An isoleucine from near the N-terminus stood out in this site, lying on a strand among residues drawn mostly from the far end of the chain. The target was the ethyl tert-butyl ether degradation protein EthD from Hirsutella, and the binder was an antibody Fv. All structures and binding changes here were predicted by computation, and none was observed in an experiment.

Target sequence: MPAIVMITYARSPDLQFNHSHYYSTHMPLCNQKWAKYGFQSWDVVEMTEDSPYALMCVMRWTSMEAYQKAMQEEGAEIMADIKNFTNVRPVALKGTVKEQWSAGK

Starting Fv: VH: EVQLVESGGGLVQPGGSLRLSCATSGYTFTDYGVHWMRQAPGKGLEWVAGIVPSSGKKSHNQRFMDRFTISVDKSTSTAYMQMNSLRAEDTAVYYCARLTISFGVFPTFALDVWGQGTLVTVSS VL: DIQMTQSPSSLSASVGDRVTITCRASQDVMDFLNWYQQKPGKAPKLLIYYADKLQSGVPSRFSGSGSGTDYTLTISSLQPEDFATYYCQQSYDYPYTFGQGTKVEIK

The predicted pose of the binder on its target:
Amino acid sequence: MPAIVMITYARSPDLQFNHSHYYSTHMPLCNQKWAKYGFQSWDVVEMTEDSPYALMCVMRWTSMEAYQKAMQEEGAEIMADIKNFTNVRPVALKGTVKEQWSAGK
Amino acid sequence: EVQLVESGGGLVQPGGSLRLSCATSGYTFTDYGVHWMRQAPGKGLEWVAGIVPSSGKKSHNQRFMDRFTISVDKSTSTAYMQMNSLRAEDTAVYYCARLTISFGVFPTFALDVWGQGTLVTVSS
Amino acid sequence: DIQMTQSPSSLSASVGDRVTITCRASQDVMDFLNWYQQKPGKAPKLLIYYADKLQSGVPSRFSGSGSGTDYTLTISSLQPEDFATYYCQQSYDYPYTFGQGTKVEIK
């Protein structure tokens, strides 16, 4: 079953977030490290002002097991890079896709 | 039950070599990292090296340079540490442990199951 | 390398006492901080992970707290089986590093 993992960064007065590092270094590192583990796609979403989150990364995986394997095998280096773009401890929201519909199939 | 059992310790002369083994059972070997720690007599714990069994990806403490080499045999669910050019200061109990990841609020790593340890004594 | 400094190095306490052990990291480890218990002649045992999460099977008298660079292990009511050496360990960045240990002895 496909899985979605959303990495969230909460709004706060103290939030520091280096967007340039995130887009040009952190996310490409994820691509490089996770390409062979069923990592299918990601979207980085700048959230609207009424959201409790400032930014969210929506990741798509072939399965929850694929995500877990990728984290086990390559996650340590990626997590060590967090200090380079934010002072916020991220929260991972995750689940399996139960139903799907797409226009233009 | 998850078990890790170290073996291969013993008495060796300075400049000698030993190969430590970490036999694992009760879990899927390729789903977890295997890490080596050591503890000199009367001293604290020190991380030595780790390996991801499925990919063979290694990490090591630069303090030991190239003297210690970690490997796995997936067919026997066993990790190894080859120790070369041994010195008196390498005398310690060597532990292997499983590195687990917990998927709560955010992924985190911990050494959740340890072996009993194997003693390496480097002495003339 | 991230240095981990524990205090005290040792303490003496009686059964029933509240015991507090501190661990300071040389930089922010973002709660990637674990605590282990080691009895003489035995392997370490994981107690706490992610700063404050209790490992399965560990008694609830153990708790972890702290953030950033400063972390604490608390034993709310010391039991006879708790006389041991305790280590903190950061899992934020390689090399993983341990504190020097805190030995808890019978007063």
């Amino acid at each position: 079953m496909p899985a979605i993992v959303m990495i969230t960064y909460a709004r706060s007065p103290d939030l520091q977030f280096n967007h340039s590092h995130y887009y040009s270094t952190h996310m490409p590192l994820c691509n490089q490290k996770w390409a062979k583990y069923g990592f299918q796609s990601w979207d980085v979403v700048e959230m609207t002002e009424d959201s409790p989150y400032a930014l969210m990364c929506v990741m798509r995986w072939t399965s929850m097991e694929a995500y877990q394997k990728a984290m086990q095998e390559e996650g340590a280096e990626i997590m060590a890079d967090i200090k380079n773009f934010t002072n916020v401890r991220p929260v991972a929201l995750k689940g399996t896709v139960k139903e799907q519909w797409s226009a233009g199939k | 039950e998850v078990q890790l059992v170290e073996s291969g310790g013993g008495l060796v002369q300075p400049g000698g070599s030993l190969r430590l083994s970490c036999a694992t059972s009760g879990y899927t070997f390729t789903d977890y990292g295997v890490h080596w720690m050591r503890q000199a007599p009367g001293k604290g714990l020190e991380w030595v090296a780790g390996i991801v069994p499925s990919s063979g990806k290694k990490s090591h403490n630069q303090r030991f340079m190239d003297r210690f080499t970690i490997s796995v045999d997936k067919s026997t669910s066993t990790a190894y540490m080859q120790m070369n050019s041994l010195r008196a200061e390498d005398t310690a109990v060597y532990y292997c442990a499983r590195l687990t990841i917990s998927f709560g609020v955010f992924p985190t790593f911990a050494l959740d199951v340890w072996g009993q340890g194997t003693l390496v004594t480097v002495s003339s | 390398d991230i240095q981990m400094t524990q205090s005290p190095s040792s303490l003496s306490a009686s059964v029933g006492d509240r015991v507090t052990i501190t661990c300071r990291a040389s930089q922010d480890v973002m709660d990637f901080l674990n605590w282990y218990q080691q009895k003489p002649g035995k392997a370490p045992k994981l107690l706490i992970y992610y700063a404050d999460k209790l490992q399965s099977g560990v008694p609830s008298r153990f708790s972890g707290s702290g953030s950033g660079t400063d972390y604490t292990l608390t034993i709310s009511s010391l039991q006879p089986e708790d006389f041991a050496t305790y280590y903190c360990q950061q899992s934020y960045d390689y090399p993983y590093t341990f504190g020097q240990g805190t030995k808890v002895e019978i007063k």

Binder residues are marked HC (heavy chain) or LC (light chain), and unmarked residues, such as that isoleucine, Ile7, belong to the target. Numbering runs sequentially along each chain rather than by an antibody scheme. Each mutant was built on and compared with the working design, meaning the best one up to that point.

## Mutant 1: HC F109W

HC Phe109, in CDR-H3, rested against the helical residues Ala76 and Met79, and was enlarged to tryptophan. As a result, a great deal of predicted affinity was lost. The Fv could no longer be placed reliably on the target, possibly because the double ring needed more room than the helix allowed.

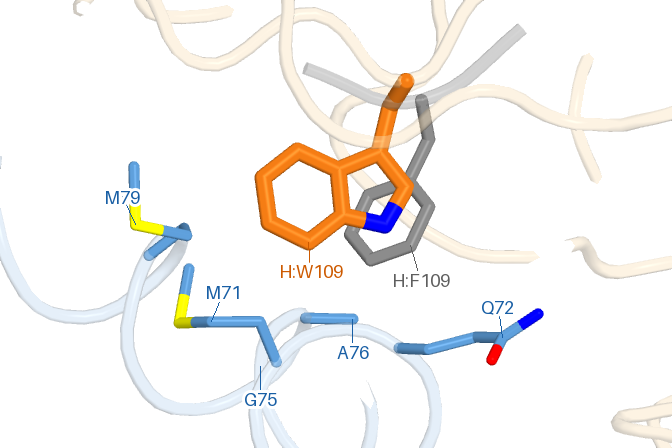
HC F109W near Ala76 and Met79, with the old side chain in gray, the new one in orange and target residues in blue. Here and below, any dashes link polar atoms that lie close in one sampled model; a bond that most other predictions lack is treated as absent in the text.

## Mutant 2: HC F103K

Lysine replaced HC Phe103, a CDR-H3 residue that lay against Tyr67, Gln68 and Met71 and hydrogen-bonded through its backbone to Lys94. This was likely a major setback. No dependable binding mode emerged. The substitution presumably gave up flat packing surface while putting a positive charge near Lys94.

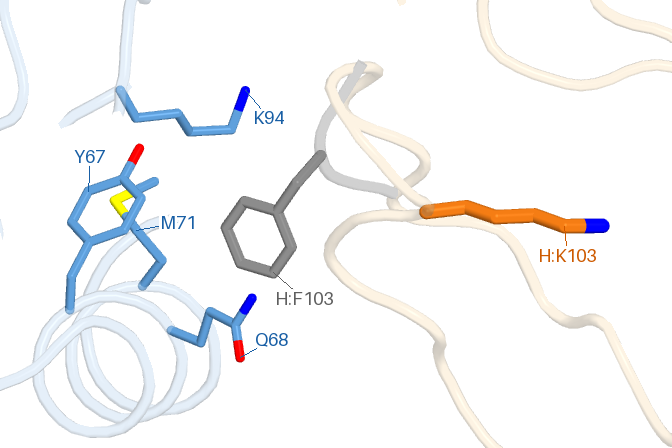
HC F103K laid onto the earlier design's pose, with Tyr67, Gln68, Met71 and Lys94.

## Mutant 3: HC S54I and HC K57R

In CDR-H2, HC Ser54 hydrogen-bonded to Glu73, while HC Lys57 formed salt bridges with Glu74 and Glu77 despite sitting close to Lys33. With isoleucine and arginine in their places, the binder was predicted to fall far short of the working design. Its position on the target became uncertain. Losing the hydroxyl or adding a bulkier cation could each have hurt, and their effects could not be separated.

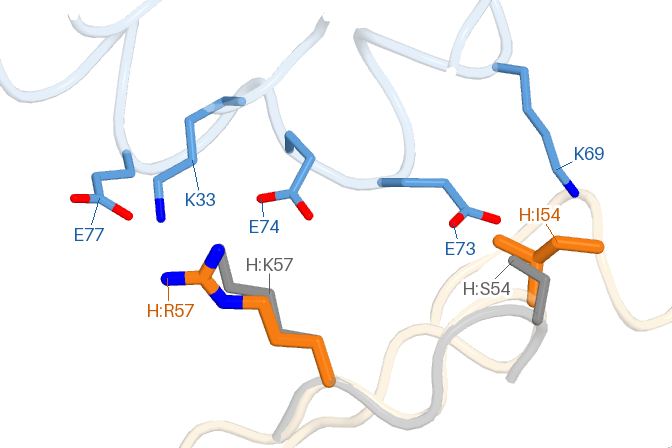
HC S54I and HC K57R laid onto the earlier design's pose, near Lys33, Glu73, Glu74 and Glu77.

## Mutant 4: HC F109H

The HC Phe109 ring on Ala76 and Met79 was exchanged for histidine. Computed affinity came out much lower than the working design's, with no trustworthy pose. Since a larger ring and a smaller, more polar one both fared badly, this spot seemed sensitive to shape as well as hydrophobicity.

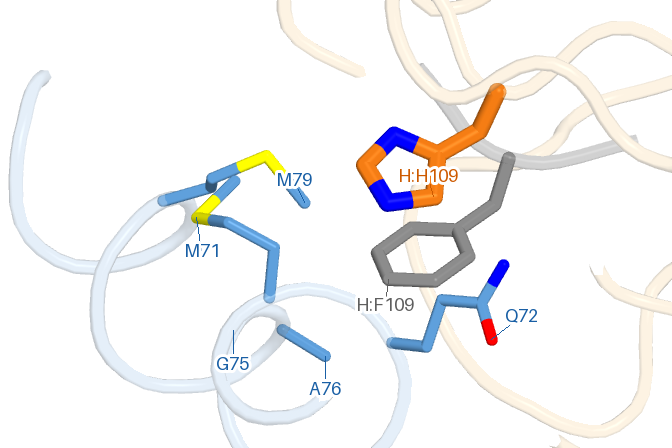
HC F109H beside Gly75, Ala76 and Met79.

## Mutant 5: HC V105F

HC Val105 in CDR-H3 touched Val91 and made a backbone-to-backbone hydrogen bond with Ala92, on a target strand. Changing it to phenylalanine cost much of the predicted affinity. The model did not settle on a complex, perhaps because the large ring kept the loop from lying along the strand.

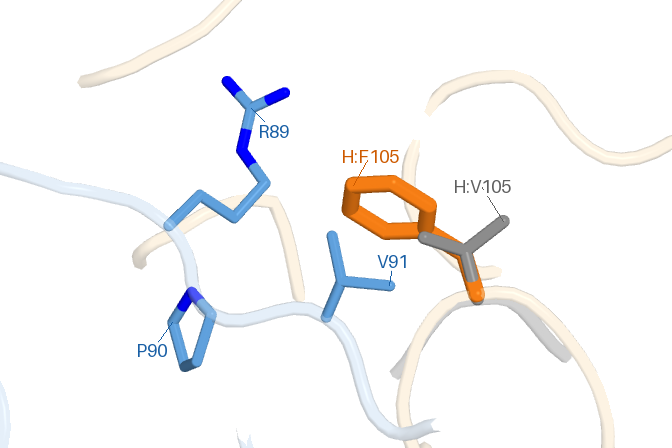
HC V105F near Arg89, Pro90 and Val91.

## Mutant 6: HC G104Q and HC V105P

HC Gly104, whose backbone bonded to Lys94, became glutamine, and HC Val105, against Val91 and Ala92, became proline. The pair was likely an improvement, and both entered the working design.

HC Pro105 kept the backbone bond to Ala92 but not the packing on Val91, and HC Gln104 only grazed Ala92 and Lys94. HC Phe103 lost its backbone bond to Lys94, while LC Gln27 gained a hydrogen bond to Lys83. These contacts hardly explained the gain. Proline restricts backbone motion, as does replacing a glycine, so the loop may have held its bound shape better, though neither substitution could be credited alone.

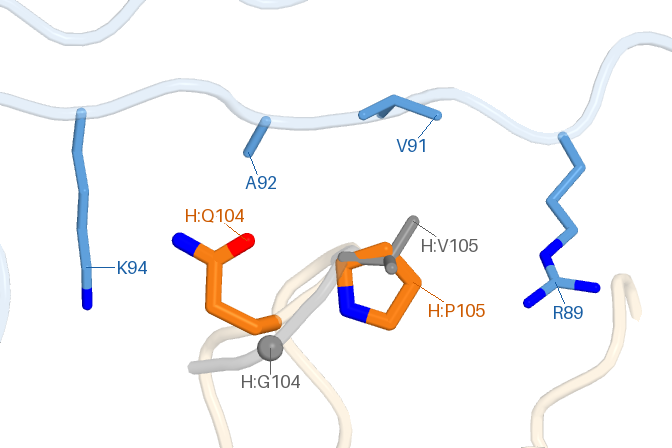
HC G104Q and HC V105P alongside Val91, Ala92 and Lys94.

## Mutant 7: HC F106L and LC Y92S

HC Phe106 in CDR-H3 sat in a hydrophobic pocket formed by Ile7, Met79, Ile82, Pro90, Val91 and Ala92. LC Tyr92 in CDR-L3 leaned on Ala80 and Lys83 and hydrogen-bonded to their backbone. With leucine and serine substituted, the binder was expected to underperform the working design badly. No convincing pose was found. Two aromatic rings had gone at once, so this mutant alone could not show which mattered.

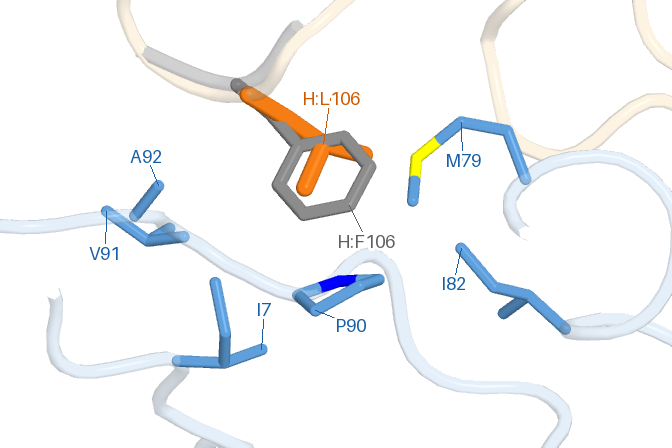
HC F106L from the double mutant, among Ile7, Met79, Ile82 and Pro90.

## Mutant 8: HC F106L

Here leucine replaced HC Phe106 in the Ile7 pocket, with LC Tyr92 left in place. Predicted affinity was far lower than the working design's, and the binding geometry was unresolved. HC F106L was therefore enough by itself to cause a large loss. Leucine is hydrophobic too, but probably lacked the reach and flat face needed to fill the pocket.

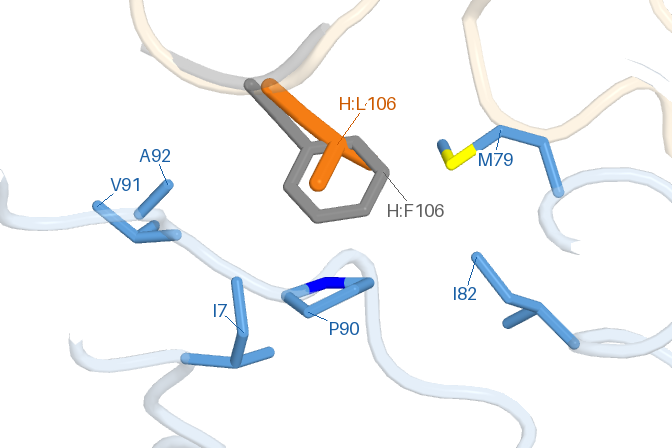
HC F106L with Ile7, Met79, Ile82, Pro90, Val91 and Ala92.

## Mutant 9: HC F106I

The same pocket residue, HC Phe106, was changed to isoleucine. Modelled affinity dropped steeply as a result, and no reliable complex was obtained. Isoleucine is no larger than leucine and branches closer to the backbone, so it plausibly left the pocket underfilled too.

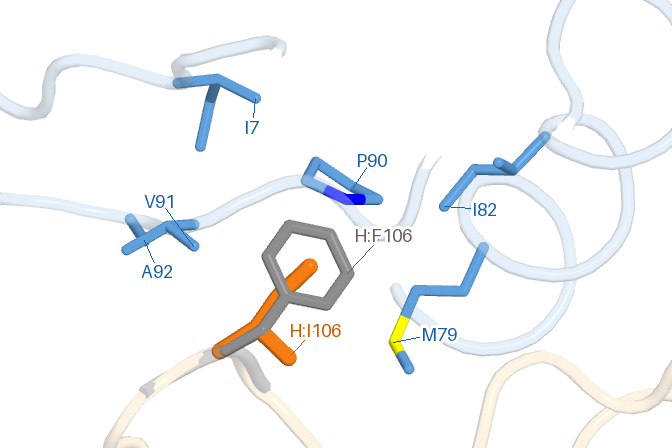
HC F106I surrounded by Ile7, Met79, Ile82 and Val91.

## Mutant 10: HC F106G

Glycine removed the HC Phe106 side chain that had contacted Ile7 and its neighbours. This was likely a severe setback, and it left the Fv without a well-defined placement. Together, the replacements at this position suggested that the ring anchored the loop.

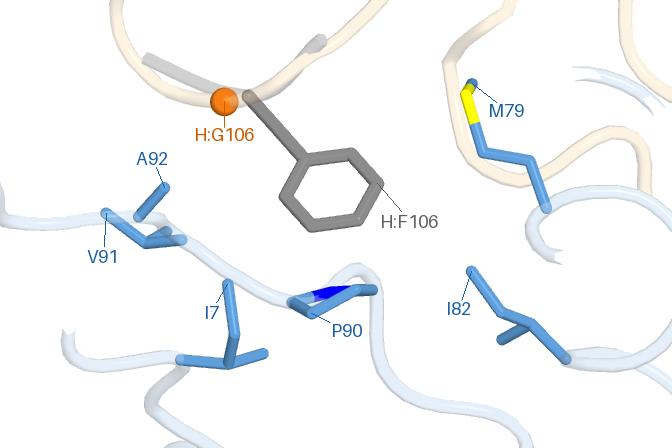
HC F106G with Ile7, Ile82, Pro90 and Ala92.

## Mutant 11: HC F103Y

HC Phe103, still against Tyr67, Gln68 and Met71, received a hydroxyl by becoming tyrosine. The binder was predicted to outperform the working design, and the substitution was kept.

HC Tyr103 retained those partners and also packed against Lys94. Elsewhere, HC Ser55 gained side-chain and backbone hydrogen bonds to Glu73, and HC Phe109 traded Met79 for Gly75. Unlike lysine, tyrosine preserved the ring, and its uncharged polar tip probably suited this partly polar patch.

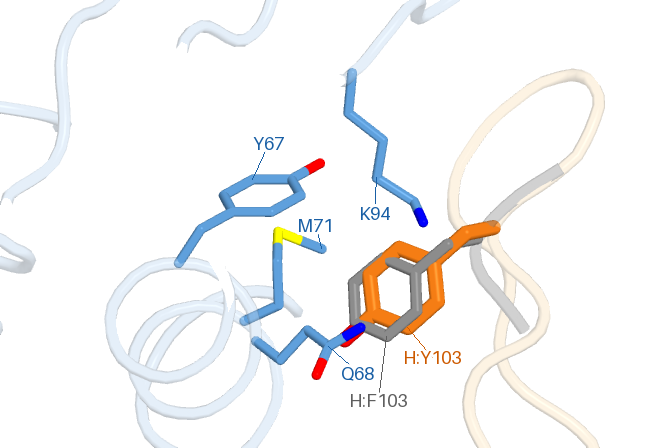
HC F103Y with Tyr67, Gln68, Met71 and Lys94.

## Mutant 12: HC K57N

HC Lys57, paired with Glu74 and Glu77 but close to Lys33, became a neutral asparagine. Against the working design, computed affinity was much lower. HC Asn57 hydrogen-bonded to Glu74 and the backbone of Glu73, but the salt bridges were gone, as was the backbone bond from HC Thr30 to Lys69. The attraction to the glutamates had apparently outweighed any repulsion from Lys33. Whether arginine could serve remained open, since it had only been tried alongside HC S54I.

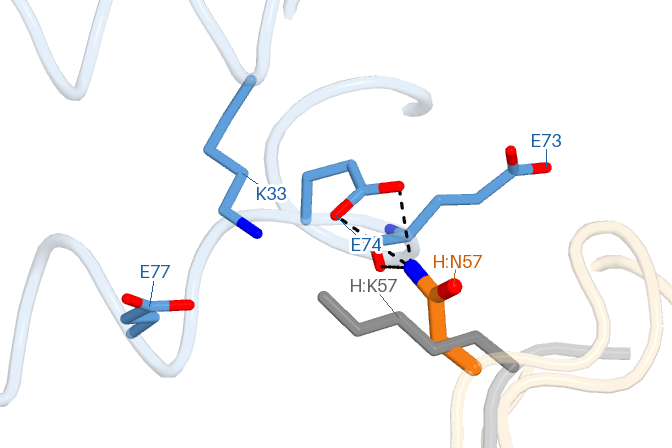
HC K57N near Lys33, Glu73, Glu74 and Glu77.

## Mutant 13: HC Y103F and HC P105I

HC Tyr103, on Tyr67, Gln68, Met71 and Lys94, went back to phenylalanine, and HC Pro105, backbone-bonded to Ala92, became isoleucine. The result was a large loss of predicted affinity.

HC Ile105 kept the Ala92 bond and touched Val91, while HC Phe103 swapped packing on Lys94 for a backbone bond to it. Gains elsewhere included a salt bridge from HC Asp31 to Lys69, but HC Ser55 lost its bonds to Glu73 and LC Tyr92 its bond to Ala80. Those losses or a more flexible loop may have dominated, although the blame could not be divided between the substitutions.

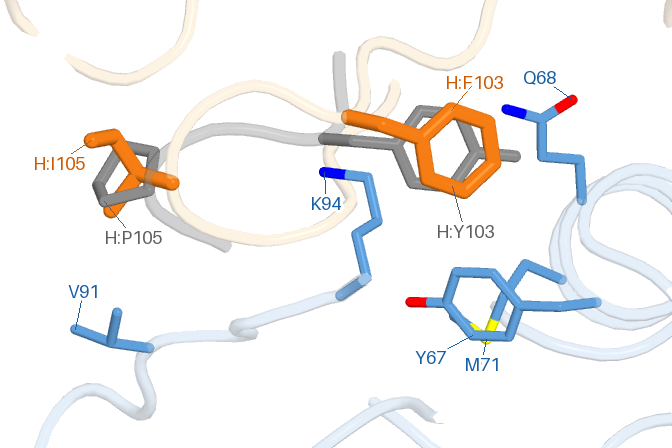
HC Y103F and HC P105I with Tyr67, Gln68, Met71, Val91 and Lys94.

## Mutant 14: LC Y92W

Tryptophan replaced LC Tyr92, which both packed against Ala80 and Lys83 and bonded to their backbone. This was likely a setback, though milder than the earlier ones. LC Trp92 lay against Ile82 and Lys83 without those hydrogen bonds. LC Phe32 came off Met79 and LC Asp93 off Ala80, while HC Phe109 reached Met79 and LC Met30 reached Asn87 and Val88. The rearranged packing seemingly could not make up for the lost bonds.

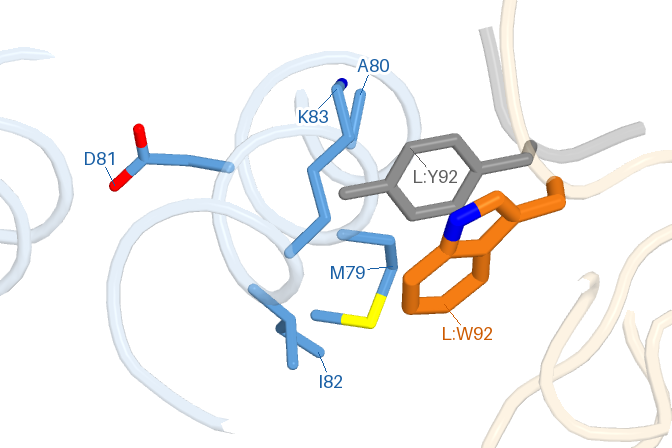
LC Y92W beside Met79, Ala80, Ile82 and Lys83.

## Mutant 15: LC D31G

LC Asp31 in CDR-L1, which lay against Arg89 and formed a salt bridge with it, was cut back to glycine. Predicted affinity was higher than the working design's, and the substitution was carried forward. LC Gly31 made only glancing contact with Arg89 and nothing new appeared elsewhere, so the contacts did not account for the result. One possibility was that the salt bridge had never repaid the cost of stripping water from the aspartate.

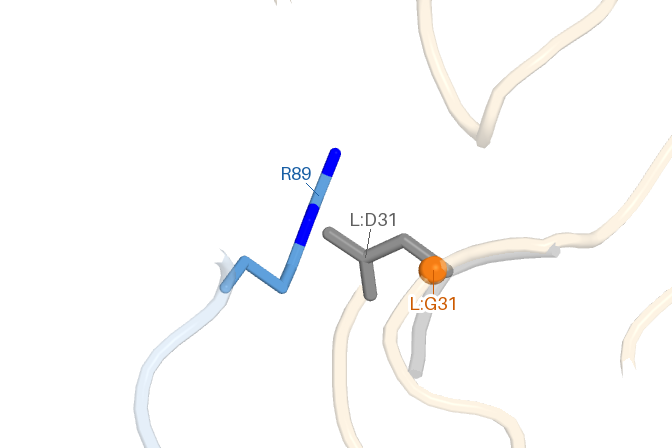
LC D31G next to Arg89.

## Mutant 16: HC Y32F and HC F109M

HC Tyr32 in CDR-H1, which just brushed Gln72, became phenylalanine, and HC Phe109, now on Gly75 and Ala76, became methionine. In the model, the binder performed far below the working design and had no credible pose. The earlier HC Phe109 results made the flexible methionine the likelier cause, but neither substitution was tested alone.

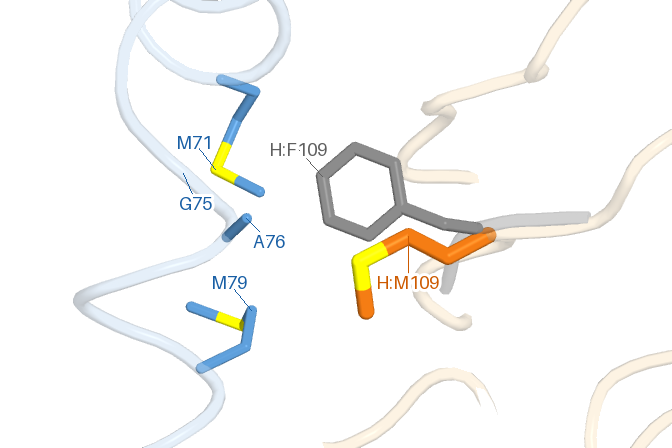
HC F109M laid onto the earlier design's pose, with Met71, Gly75, Ala76 and Met79.

## Mutant 17: LC M30E

LC Met30 in CDR-L1, in contact with Lys83 and Arg89, was changed to glutamate. Expected affinity was far lower than the working design's. LC Glu30 formed no salt bridge and only skimmed Ile82, Lys83 and the loop from Thr86 to Arg89. LC Gln27 and LC Asp28 lost their hydrogen bonds to Lys83, and HC Ser55 lost its backbone bond to Glu73. Methionine had probably been using the hydrocarbon stems of the basic side chains, a job poorly suited to a carboxylate.

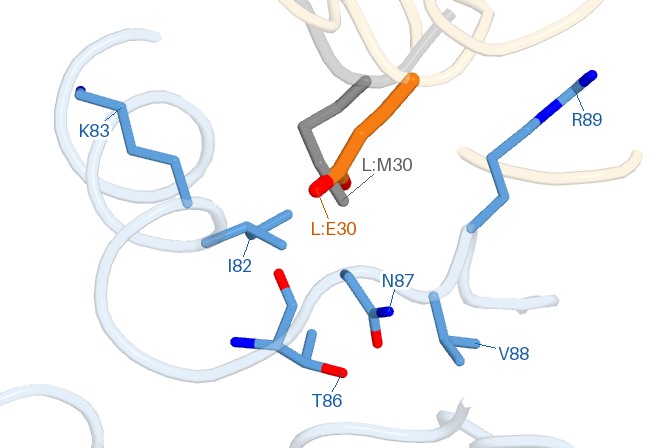
LC M30E near Ile82, Lys83, Asn87 and Arg89.

## The final design and what the target favored

The best design overall was mutant 15, which carried HC F103Y, HC G104Q, HC V105P and LC D31G. It was predicted to bind far better than the starting Fv, and its interface was modelled with confidence.

Final Fv: VH: EVQLVESGGGLVQPGGSLRLSCATSGYTFTDYGVHWMRQAPGKGLEWVAGIVPSSGKKSHNQRFMDRFTISVDKSTSTAYMQMNSLRAEDTAVYYCARLTISYQPFPTFALDVWGQGTLVTVSS VL: DIQMTQSPSSLSASVGDRVTITCRASQDVMGFLNWYQQKPGKAPKLLIYYADKLQSGVPSRFSGSGSGTDYTLTISSLQPEDFATYYCQQSYDYPYTFGQGTKVEIK

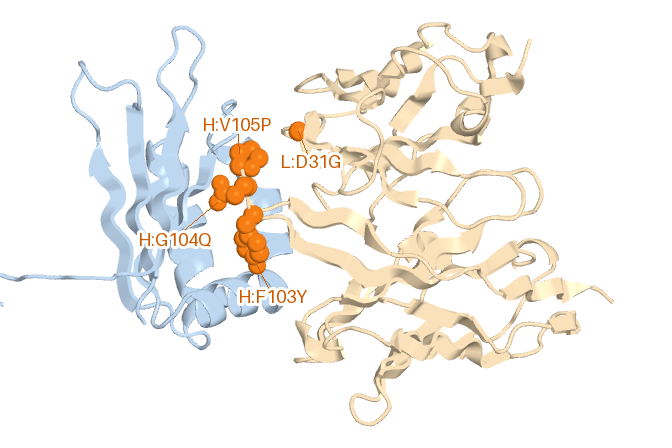
The whole final complex, with the target in pale blue, the binder in pale orange and the side chains that differ from the start as orange spheres.

The predictions favored an interface carried by aromatic residues in CDR-H3. HC Phe106 filled the Ile7 pocket, HC Phe109 lay on Gly75 and Ala76, and HC Tyr103 covered Tyr67, Gln68, Met71 and Lys94, with a hydrogen bond to the Gln68 backbone in the final model. Along the target strand, they preferred HC Gln104 and HC Pro105 as a pair, with the backbone bond to Ala92 intact.

Around that core, they favored the positive charge of HC Lys57 facing Glu74 and Glu77, the hydrogen-bonding phenol of LC Tyr92 at Ala80 and Lys83, the nonpolar LC Met30 against Lys83 and Arg89, and glycine over aspartate at LC position 31.

They argued against shrinking HC Phe106, replacing HC Phe109, neutralizing HC Lys57, and putting lysine at HC 103, phenylalanine at HC 105 or tryptophan at LC 92. They also disfavored acidic side chains at LC 30 and 31, however inviting the nearby Arg89 looked.